# Mutating a minibinder against a Rhodococcus VapC45 protein

The target is a VapC45 PIN-like domain-containing protein from an unclassified Rhodococcus: MNIFLDENMNKKMLRSLQSLYPRHRFIVGGVDTPSGMLDIPLFAEVARVGGEVFVTNDIKQLAERPAERRACCIAGLHWLGIPRVTAKGRLALYGECSYLFGMLEHVVRDIEANAASGPRYYQMLRGHAALPGDVDDSGLL

The starting binder has 82 residues: KKKKTKKEKEIGKEIKIQQKIVDEALKELSKLEDKGEKLDPKKLKKIAKKLKKKNKDQNESVLKFIKKLLKLYMQLLKEEKQ

Structure prediction before any mutation:
């Protein structure tokens, strides 16, 4: 799958993720898409360059912003939110990469098992299981 | 709202355990940094061994996750040296 990493995520994980996931293509915000784009136009741009899954550490992006949720759905993007790590330096990199690594297999399997469904979102909350949901569901949250 | 399937509930439980293991791994890495110790493959293998011991009563998928996590950390360390 073509997986978009938001520009706020640590780019140092990219080569390690590419090594461990050779069947996926990783698209990087601020590299493969313009830096500093607002979320709504960014969703369209990510879809235009072939992105399929939008990954961000802005865990509340879709939960608290109906316009962003609708734009994500219109763009046809699945969405994965992972928590920010409060540590610094190496610990932030290893932590963020570890959470993404743990979630990614489950997300890909769920997308493949639900290919007839519209775009799905996955939210990894600390201490809670992430639950699949419809991106274009005004009542989902 | 859709009801969760049995499979979805099981995946959720697995993700919670993975989060706990990641937090344990980060705690061990933090201890090394606090001591000023240089991170190397030997120390990563020691951390993985501790994680396996603490989680020995878990199912096979949890043990496989710890092995994958060690592989991830080895790769991150390799890229750090580049």
């Amino acid at each position: 799958m073509n997986i978009f990493l938001d520009e706020n995520m640590n780019k140092k994980m990219l080569r390690s993720l590419q090594s461990l996931y050779p069947r996926h293509r990783f698209i990087v915000g601020g590299v493969d898409t313009p830096s500093g784009m607002l979320d709504i136009p960014l969703f369209a741009e990510v879809a235009r360059v072939g992105g399929e899954v939008f990954v961000t550490n802005d865990i509340k992006q879709l939960a608290e912003r109906p316009a962003e949720r609708r734009a994500c759905c219109i763009a046809g993007l699945h969405w994965l939110g992972i928590p920010r790590v409060t540590a610094k330096g190496r610990l932030a990199l290893y932590g963020e990469c570890s959470y993404l690594f743990g979630m990614l297999e489950h997300v890909v399997r769920d997308i493949e098992a639900n290919a007839a469904s519209g775009p799905r979102y996955y939210q990894m909350l600390r201490g809670h299981a992430a639950l699949p949901g419809d991106v274009d569901d005004s009542g989902l949250l | 709202k859709k009801k969760k399937t049995k499979k979805e509930k099981e995946i959720g439980k697995e993700i919670k355990i993975q989060q706990k293991i990641v937090d344990e791994a980060l705690k061990e890495l933090s201890k090394l940094e606090d001591k000023g110790e240089k991170l190397d493959p030997k120390k990563l293998k020691k951390i993985a061994k501790k994680l396996k011991k603490k989680n020995k009563d878990q199912n096979e998928s949890v043990l496989k996750f710890i092995k994958k996590l060690l592989k991830l950390y080895m790769q991150l360390l390799k890229e750090e040296k580049q």

Binder helices 1 and 3 lie against a helical target surface that includes Leu20, Tyr94, Phe101 and His106, and helix 1 also reaches the strand and loop from Met124 to Pro132. Every structure and outcome here is computed, with nothing measured in a lab.

Each mutant is made from the parent sequence, the best design so far, and only improvements carry forward. Mutated residues belong to the binder, and the partners they touch belong to the target.

1. Problem: Ser30 grazes Leu91, while Lys68 rests on Phe101 and forms a salt bridge with Glu105. What is the expected effect of Ser30Phe and Lys68Ile? Solution: They are expected to diminish binding. Phe30 packs against Leu91 and Ile68 keeps Phe101, but the salt bridge disappears, a plausible cause.

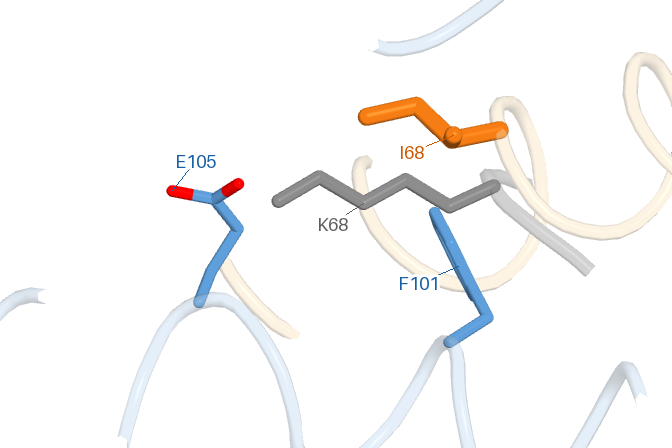
Lys68Ile, with the old side chain gray, the new one orange, and target Phe101 and Glu105 blue. Each close-up shows one of several predicted models, with close polar atoms joined by dashes; the text goes by what most predictions agree on, which may be fewer bonds.

2. Problem: Lys4 touches Leu131, Ser30 grazes Leu91, Leu69 meets Ser98, and Leu72 sits among Leu20, Cys97 and Phe101. Will the target be bound less tightly after Lys4Tyr, Ser30His, Leu69Ile and Leu72Met? Solution: Yes, less tightly, the prediction says. All four keep their partners, but binder Gln19 loses hydrogen bonds to the target backbone. The new shapes may seat the binder less well.

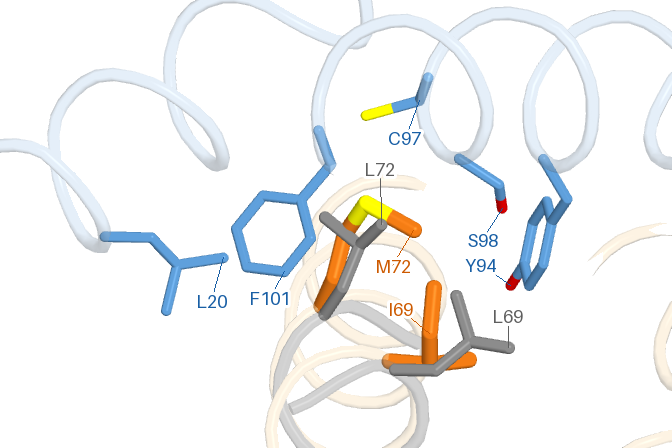
Leu72Met and Leu69Ile beside target Leu20, Cys97, Ser98 and Phe101.

3. Problem: In helix 1, Gln19 touches Met124 and hydrogen-bonds to the backbone of Leu125, Gly127 and His128, while Val22 meets Ser98 and Tyr99. Do Gln19Lys and Val22Ile undermine what the parent sequence does well? Solution: No, they are predicted to build on it, and both carry forward. Lys19 keeps only Met124, and Ile22 keeps both partners. The larger isoleucine may fill the space better, though the contacts leave the gain unexplained.

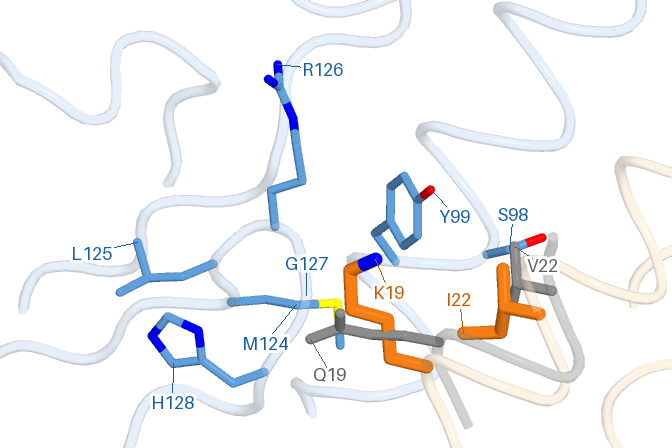
Gln19Lys and Val22Ile beside target Ser98, Tyr99 and Met124 through His128.

4. Problem: Glu60 and Met74, in helix 3, have no lasting target contact. Would Glu60Lys and Met74Ile be expected to raise or lower binding? Solution: Neither; it would likely stay unchanged. The replacements also stay clear of the target, which is probably why.

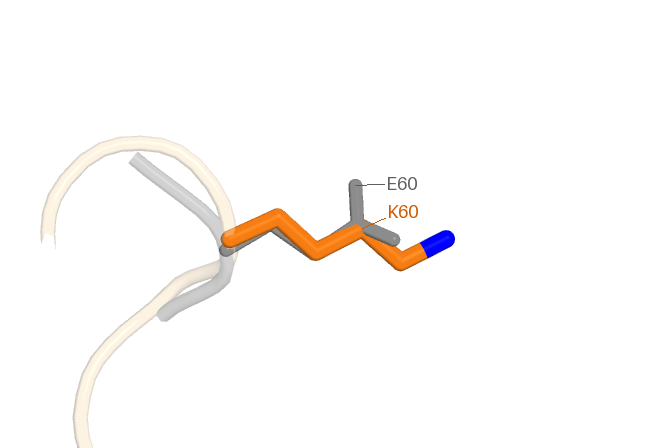
Glu60Lys, with no target residue near enough to draw.

5. Problem: Glu33 leans on Leu91, and Gln75 meets target Ser16 and Ser19. Is the Glu33Leu, Gln75Arg mutant a stronger binder? Solution: No, it is predicted to be equivalent. Leu33 only brushes Arg90 and Leu91, while Arg75 trades a hydrogen bond to Ser16 for one to Ser19, perhaps an even exchange.

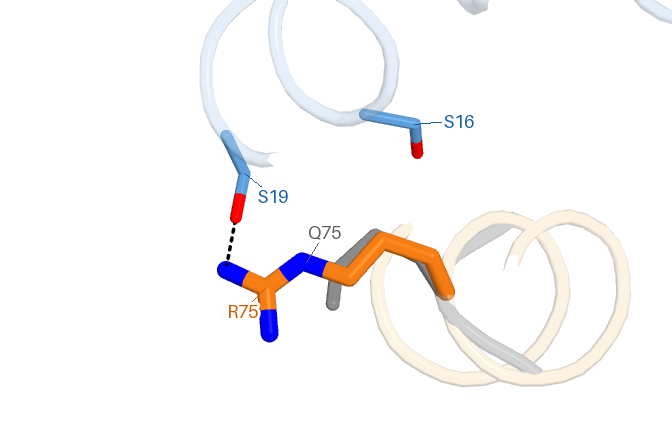
Gln75Arg beside target Ser16 and Ser19.

6. Problem: Lys2 pairs with Asp134, and Glu8 grazes Arg120 and Leu131. Tyr73 touches Tyr94 and hydrogen-bonds to Ser98, while Leu76 sits among Ser16, Leu93, Tyr94 and Cys97. What should we expect from Lys2Arg, Glu8Leu, Tyr73Glu and Leu76Glu? Solution: Sharply diminished binding is expected. The binder shifts, Arg2 loses contact, Leu8 packs against Arg120, Glu73 pairs with Arg90, and Glu76 scarcely reaches the target. Two new carboxylates may be too costly on this largely nonpolar patch.

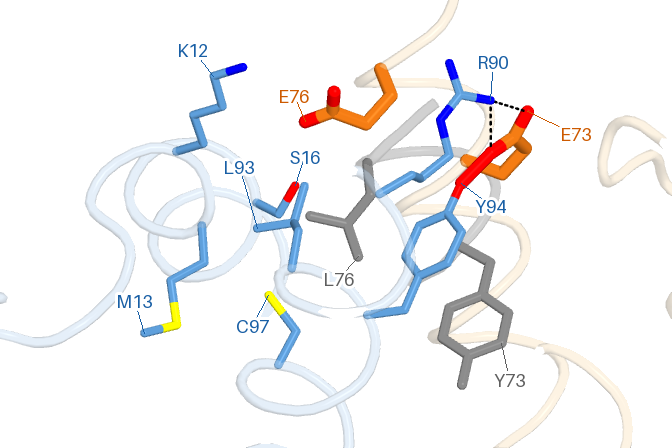
Leu76Glu and Tyr73Glu beside target Lys12, Arg90, Leu93 and Tyr94.

7. Problem: Ile11 and Glu14 touch His106, Lys16 grazes Gly127, and Ser30 meets Leu91. Will the target be bound less tightly after Ile11Gly, Glu14Thr, Lys16Tyr and Ser30Tyr? Solution: Yes, modelled binding is looser. Thr14 and Tyr30 keep their partners, but Gly11 and Tyr16 find none. Glycine and threonine may also destabilize helix 1.

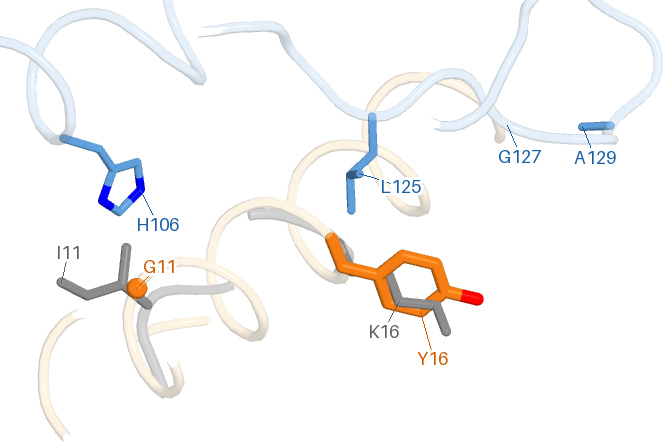
Lys16Tyr and Ile11Gly beside target His106, Gly127 and Ala129.

8. Problem: Glu8 grazes Arg120 and Leu131, Lys19 touches Met124, Glu33 meets Leu91, and Leu69 brushes Ser98 and Phe101. Do Glu8Pro, Lys19Glu, Glu33Asp and Leu69Asp undermine the parent sequence? Solution: Yes, predicted binding suffers badly. Glu19 hydrogen-bonds to the target loop, Asp33 pairs with Arg90, and Asp69 bonds to Ser98, but binder Phe65 loses target Phe101. A helical proline and a charge beside nonpolar surface may outweigh the new bonds.

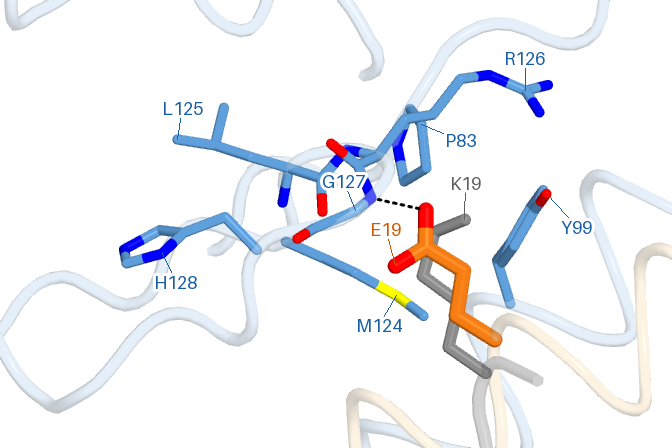
Lys19Glu beside target Tyr99, Met124, Arg126 and Gly127.

9. Problem: Tyr73 touches Tyr94 and bonds to Ser98, while Glu80 pairs with Arg90. Would Tyr73Phe and Glu80Lys be expected to raise or lower binding? Solution: Lower it, most likely. Phe73 keeps Tyr94 but loses the hydrogen bond, and Lys80 puts a positive charge beside Arg90. Turning attraction into repulsion is the likelier cause, though neither mutation is tested alone.

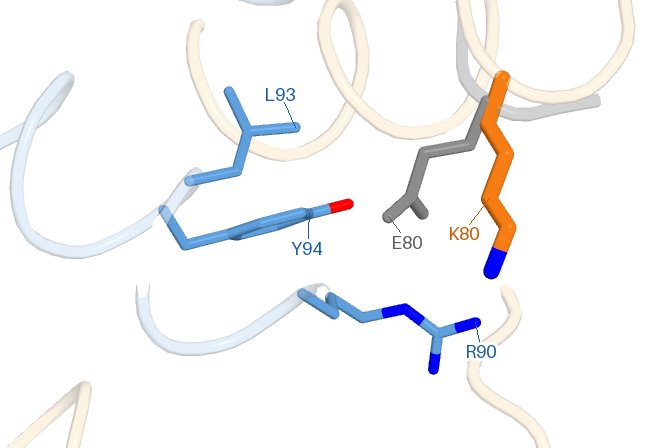
Glu80Lys beside target Arg90, Leu93 and Tyr94.

10. Problem: Lys4 now lacks a steady partner, Leu29 touches Tyr94, Lys68 holds Phe101 and Glu105, and Leu72 meets Leu20, Cys97 and Phe101. Do Lys4Glu, Leu29Phe, Lys68Asn and Leu72Ile make a stronger binder? Solution: No, it is computed to be weaker. Glu4 stays free and Phe29 adds Leu91, but Asn68 loses the salt bridge and Ile72 loses Cys97. Either loss could matter.

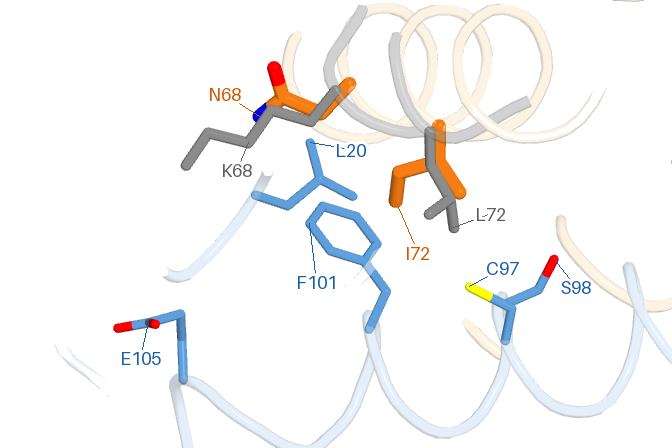
Leu72Ile and Lys68Asn beside target Leu20, Cys97, Phe101 and Glu105.

11. Problem: Lys4 is free, Glu8 grazes Arg120 and Leu131, and Ile11 and Glu14 touch His106. What is the expected effect of Lys4Met, Glu8Ile, Ile11Met and Glu14Arg? Solution: Essentially none is expected. Met4 brushes Leu131, Ile8 meets Leu131 and Pro132, Arg14 keeps His106, and Met11 adds Val107, Asp110 and Tyr122. The contacts do not explain why broader packing earns nothing.

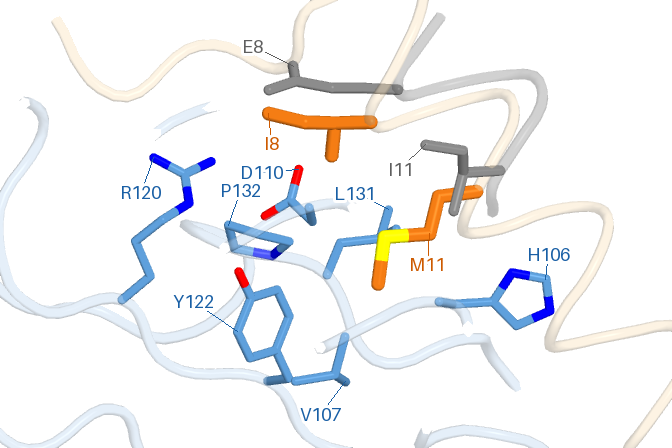
Ile11Met and Glu8Ile beside target His106, Tyr122, Leu131 and Pro132.

12. Problem: Lys68 pairs with Glu105 and shares Phe101 with Leu72, which also meets Leu20 and Cys97. Will the target be bound less tightly after Lys68Met and Leu72His? Solution: Yes, far less tightly in the prediction. Met68 keeps only Phe101, while His72 retains its neighbors and hydrogen-bonds to Ser16. That probably cannot repay a lost salt bridge and a polar ring in a greasy pocket.

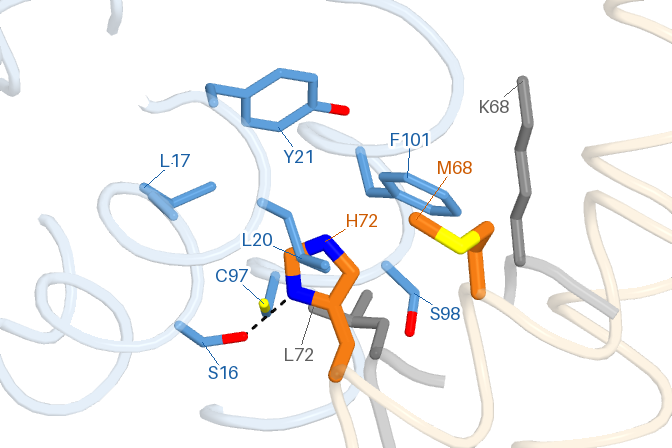
Leu72His and Lys68Met beside target Ser16, Leu20, Cys97 and Phe101.

13. Problem: Leu29 touches Tyr94, and Leu76 meets Ser16, Leu93, Tyr94 and Cys97. Do Leu29Ile and Leu76Glu undermine the parent sequence? Solution: No, predicted binding keeps pace. Ile29 moves to Arg90, while Glu76 pairs with target Lys12 and hydrogen-bonds to Ser16, perhaps offsetting lost packing. Leu76Glu alone therefore seems unlikely to explain mutant 6.

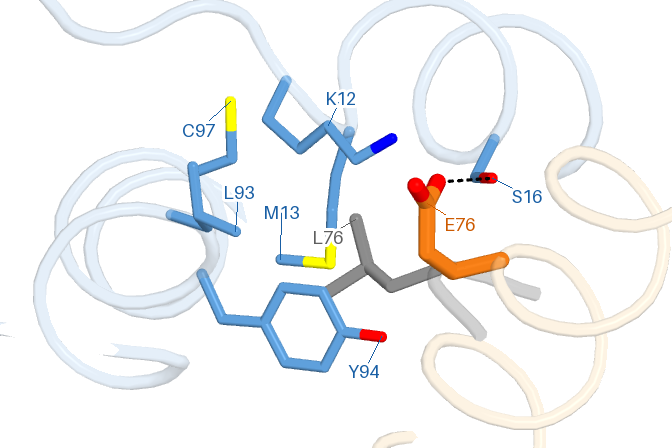
Leu76Glu beside target Lys12, Met13, Ser16 and Tyr94.

14. Problem: Along helix 1, Glu14 touches His106, Lys16 grazes Gly127, Lys19 meets Met124, and Glu33 meets Leu91. Would Glu14Leu, Lys16Trp, Lys19Ile and Glu33Phe raise or lower binding? Solution: Neither, by the prediction. Leu14 and Ile19 keep their partners, Trp16 covers Gly127 and His128, and Phe33 adds Arg90. These positions may be too peripheral to reward greasier side chains.

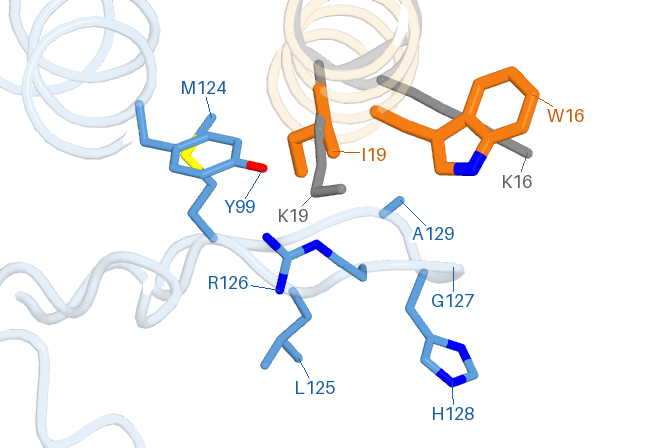
Lys19Ile and Lys16Trp beside target Met124, Gly127 and His128.

15. Problem: Ile15 nestles among Met103, His106, Met124 and Ala129, while Lys68 holds Phe101 and Glu105. Is the Ile15Thr, Lys68Val mutant a stronger binder? Solution: No, it is predicted to be weaker. The smaller, polar Thr15 gives up Met124 and Ala129, Val68 cannot pair with Glu105, and binder Phe65 loses target Phe101. Each loss may contribute.

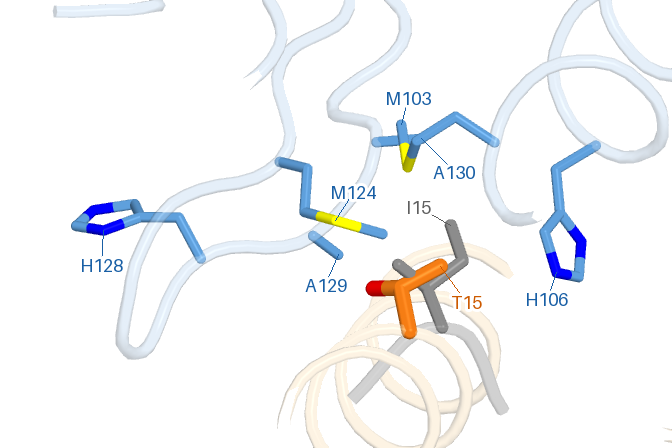
Ile15Thr beside target Met103, His106, Met124 and Ala129.

16. Problem: Ile22 touches Ser98 and Tyr99, Leu26 covers Tyr94 and Gly95, Leu29 meets Tyr94, and Gln75 meets Ser16 and Ser19. What should we expect from Ile22Val, Leu26Glu, Leu29Ile and Gln75Met? Solution: Binding is expected to diminish greatly. Val22, Ile29 and Met75 keep their packing, but Glu26 leaves Tyr94 for Leu91 and hydrogen-bonds to the Gly95 backbone. Stripping water from that charge probably costs more than the bond returns.

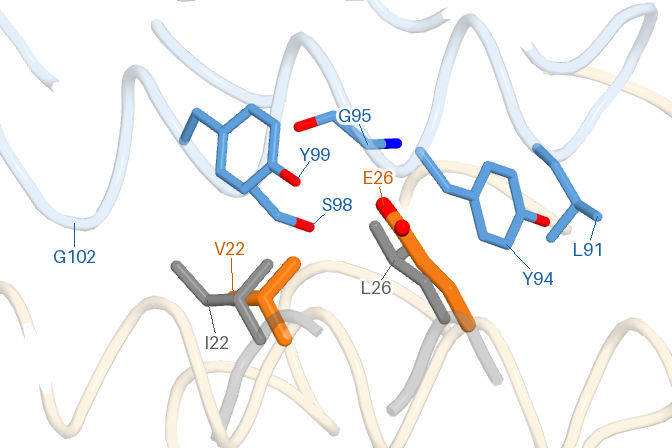
Leu26Glu and Ile22Val beside target Leu91, Tyr94, Gly95 and Tyr99.

17. Problem: Lys4 is free, Ile11 touches His106, Gln18 hydrogen-bonds to His106, and Tyr73 meets Tyr94 and Ser98. Will the target be bound less tightly after Lys4Tyr, Ile11Met, Gln18Asn and Tyr73Met? Solution: No, it is predicted to be bound more tightly, and all four carry forward. Tyr4 covers Leu131 and Pro132, and Met11 adds Val107, Asp110, Tyr122 and Pro132. Asn18 bonds to the Gly102 backbone, Met73 keeps Tyr94, and binder Glu8 pairs with target Arg120. Tyr4 and Met11 each appear in earlier mutants that fail to improve, so the gain may need their combination or the other mutations.

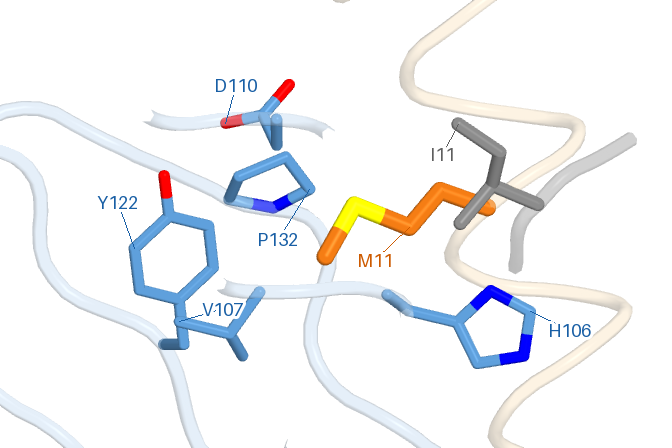
Ile11Met beside target His106, Val107, Asp110, Tyr122 and Pro132.

18. Problem: Gly12 skims Ala129 through Leu131, Leu26 covers Tyr94 and Gly95, Leu72 fills the pocket by Leu20 and Phe101, and Glu80 holds Arg90 and Tyr94. Do Gly12Ala, Leu26Ala, Leu72Arg and Glu80Gln undermine the parent sequence? Solution: Yes, predicted binding falls steeply. The binder cannot be placed reliably, so its new contacts are unknown. Lost packing, a charge in the pocket and a neutralized salt bridge are all plausible causes.

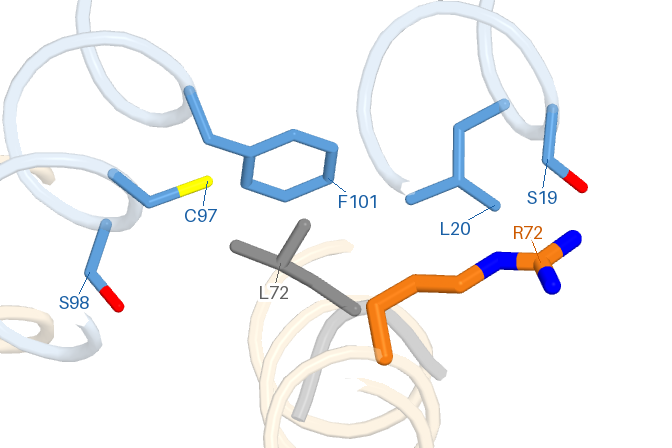
Leu72Arg, overlaid on the parent sequence's pose, beside target Leu20, Cys97 and Phe101.

19. Problem: Leu26 covers Tyr94 and Gly95, Leu69 brushes Ser98 and Phe101, Leu72 sits by Leu20 and Phe101, and Glu80 holds Arg90 and Tyr94. Would Leu26Thr, Leu69Gln, Leu72Met and Glu80Gly be expected to raise or lower binding? Solution: Lower it, most likely by a lot. Gln69 hydrogen-bonds to Tyr94 and Ser98, and Met72 stays packed, but Thr26 and Gly80 hardly reach the target. Binder Leu39 also lets go, suggesting a loosening around target Arg90 and Tyr94.

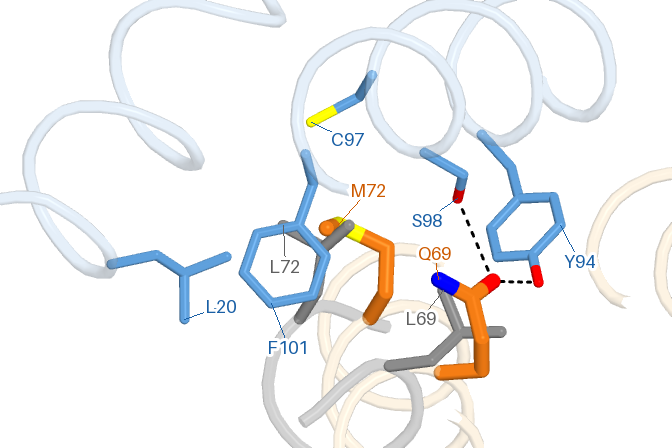
Leu72Met and Leu69Gln beside target Leu20, Tyr94, Ser98 and Phe101.

The best design overall is mutant 17, predicted to bind far better than the start. It carries Lys4Tyr, Ile11Met, Gln18Asn, Gln19Lys, Val22Ile and Tyr73Met: KKKYTKKEKEMGKEIKINKKIIDEALKELSKLEDKGEKLDPKKLKKIAKKLKKKNKDQNESVLKFIKKLLKLMMQLLKEEKQ

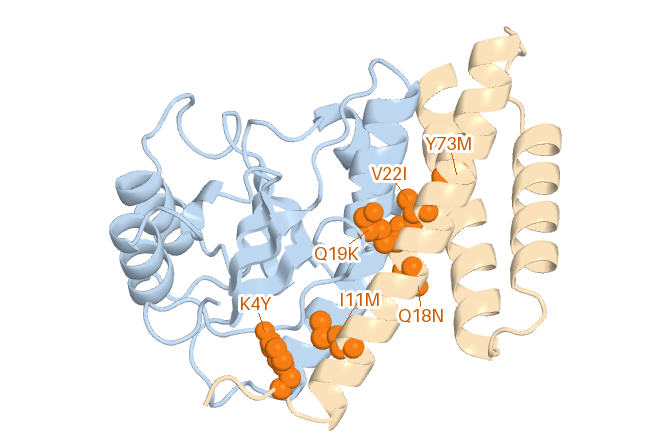
The final complex, with the target pale blue, the binder pale orange, and side chains that differ from the start as orange spheres.

What does this target want from a binder? Because the mutations come in groups, each preference is an inference. The predictions favor a nonpolar center: binder Leu26 on target Tyr94 and Gly95, Leu72 among Leu20, Cys97 and Phe101, Ile15 on Met103 and Met124, Ile22 on Ser98 and Tyr99, and Phe65 on Phe101. Around it they favor complementary charges, with binder Lys68 facing Glu105 and binder Glu80 facing Arg90.

They also favor, as a set, binder Tyr4 and Met11 around target Pro132, Asn18 at the Gly102 backbone, and Met73 on Tyr94. Binder positions 14, 16, 33, 60, 74 and 75 accept some substitutions, and position 76 tolerates glutamate when it finds polar partners.

The predictions disfavor small or polar residues at binder position 26, a positive charge at 80, and every mutant tried that replaces Lys68, Leu69 or Leu72 or puts a bulky ring at 30. Above all, they advise against trading central nonpolar packing for an extra hydrogen bond.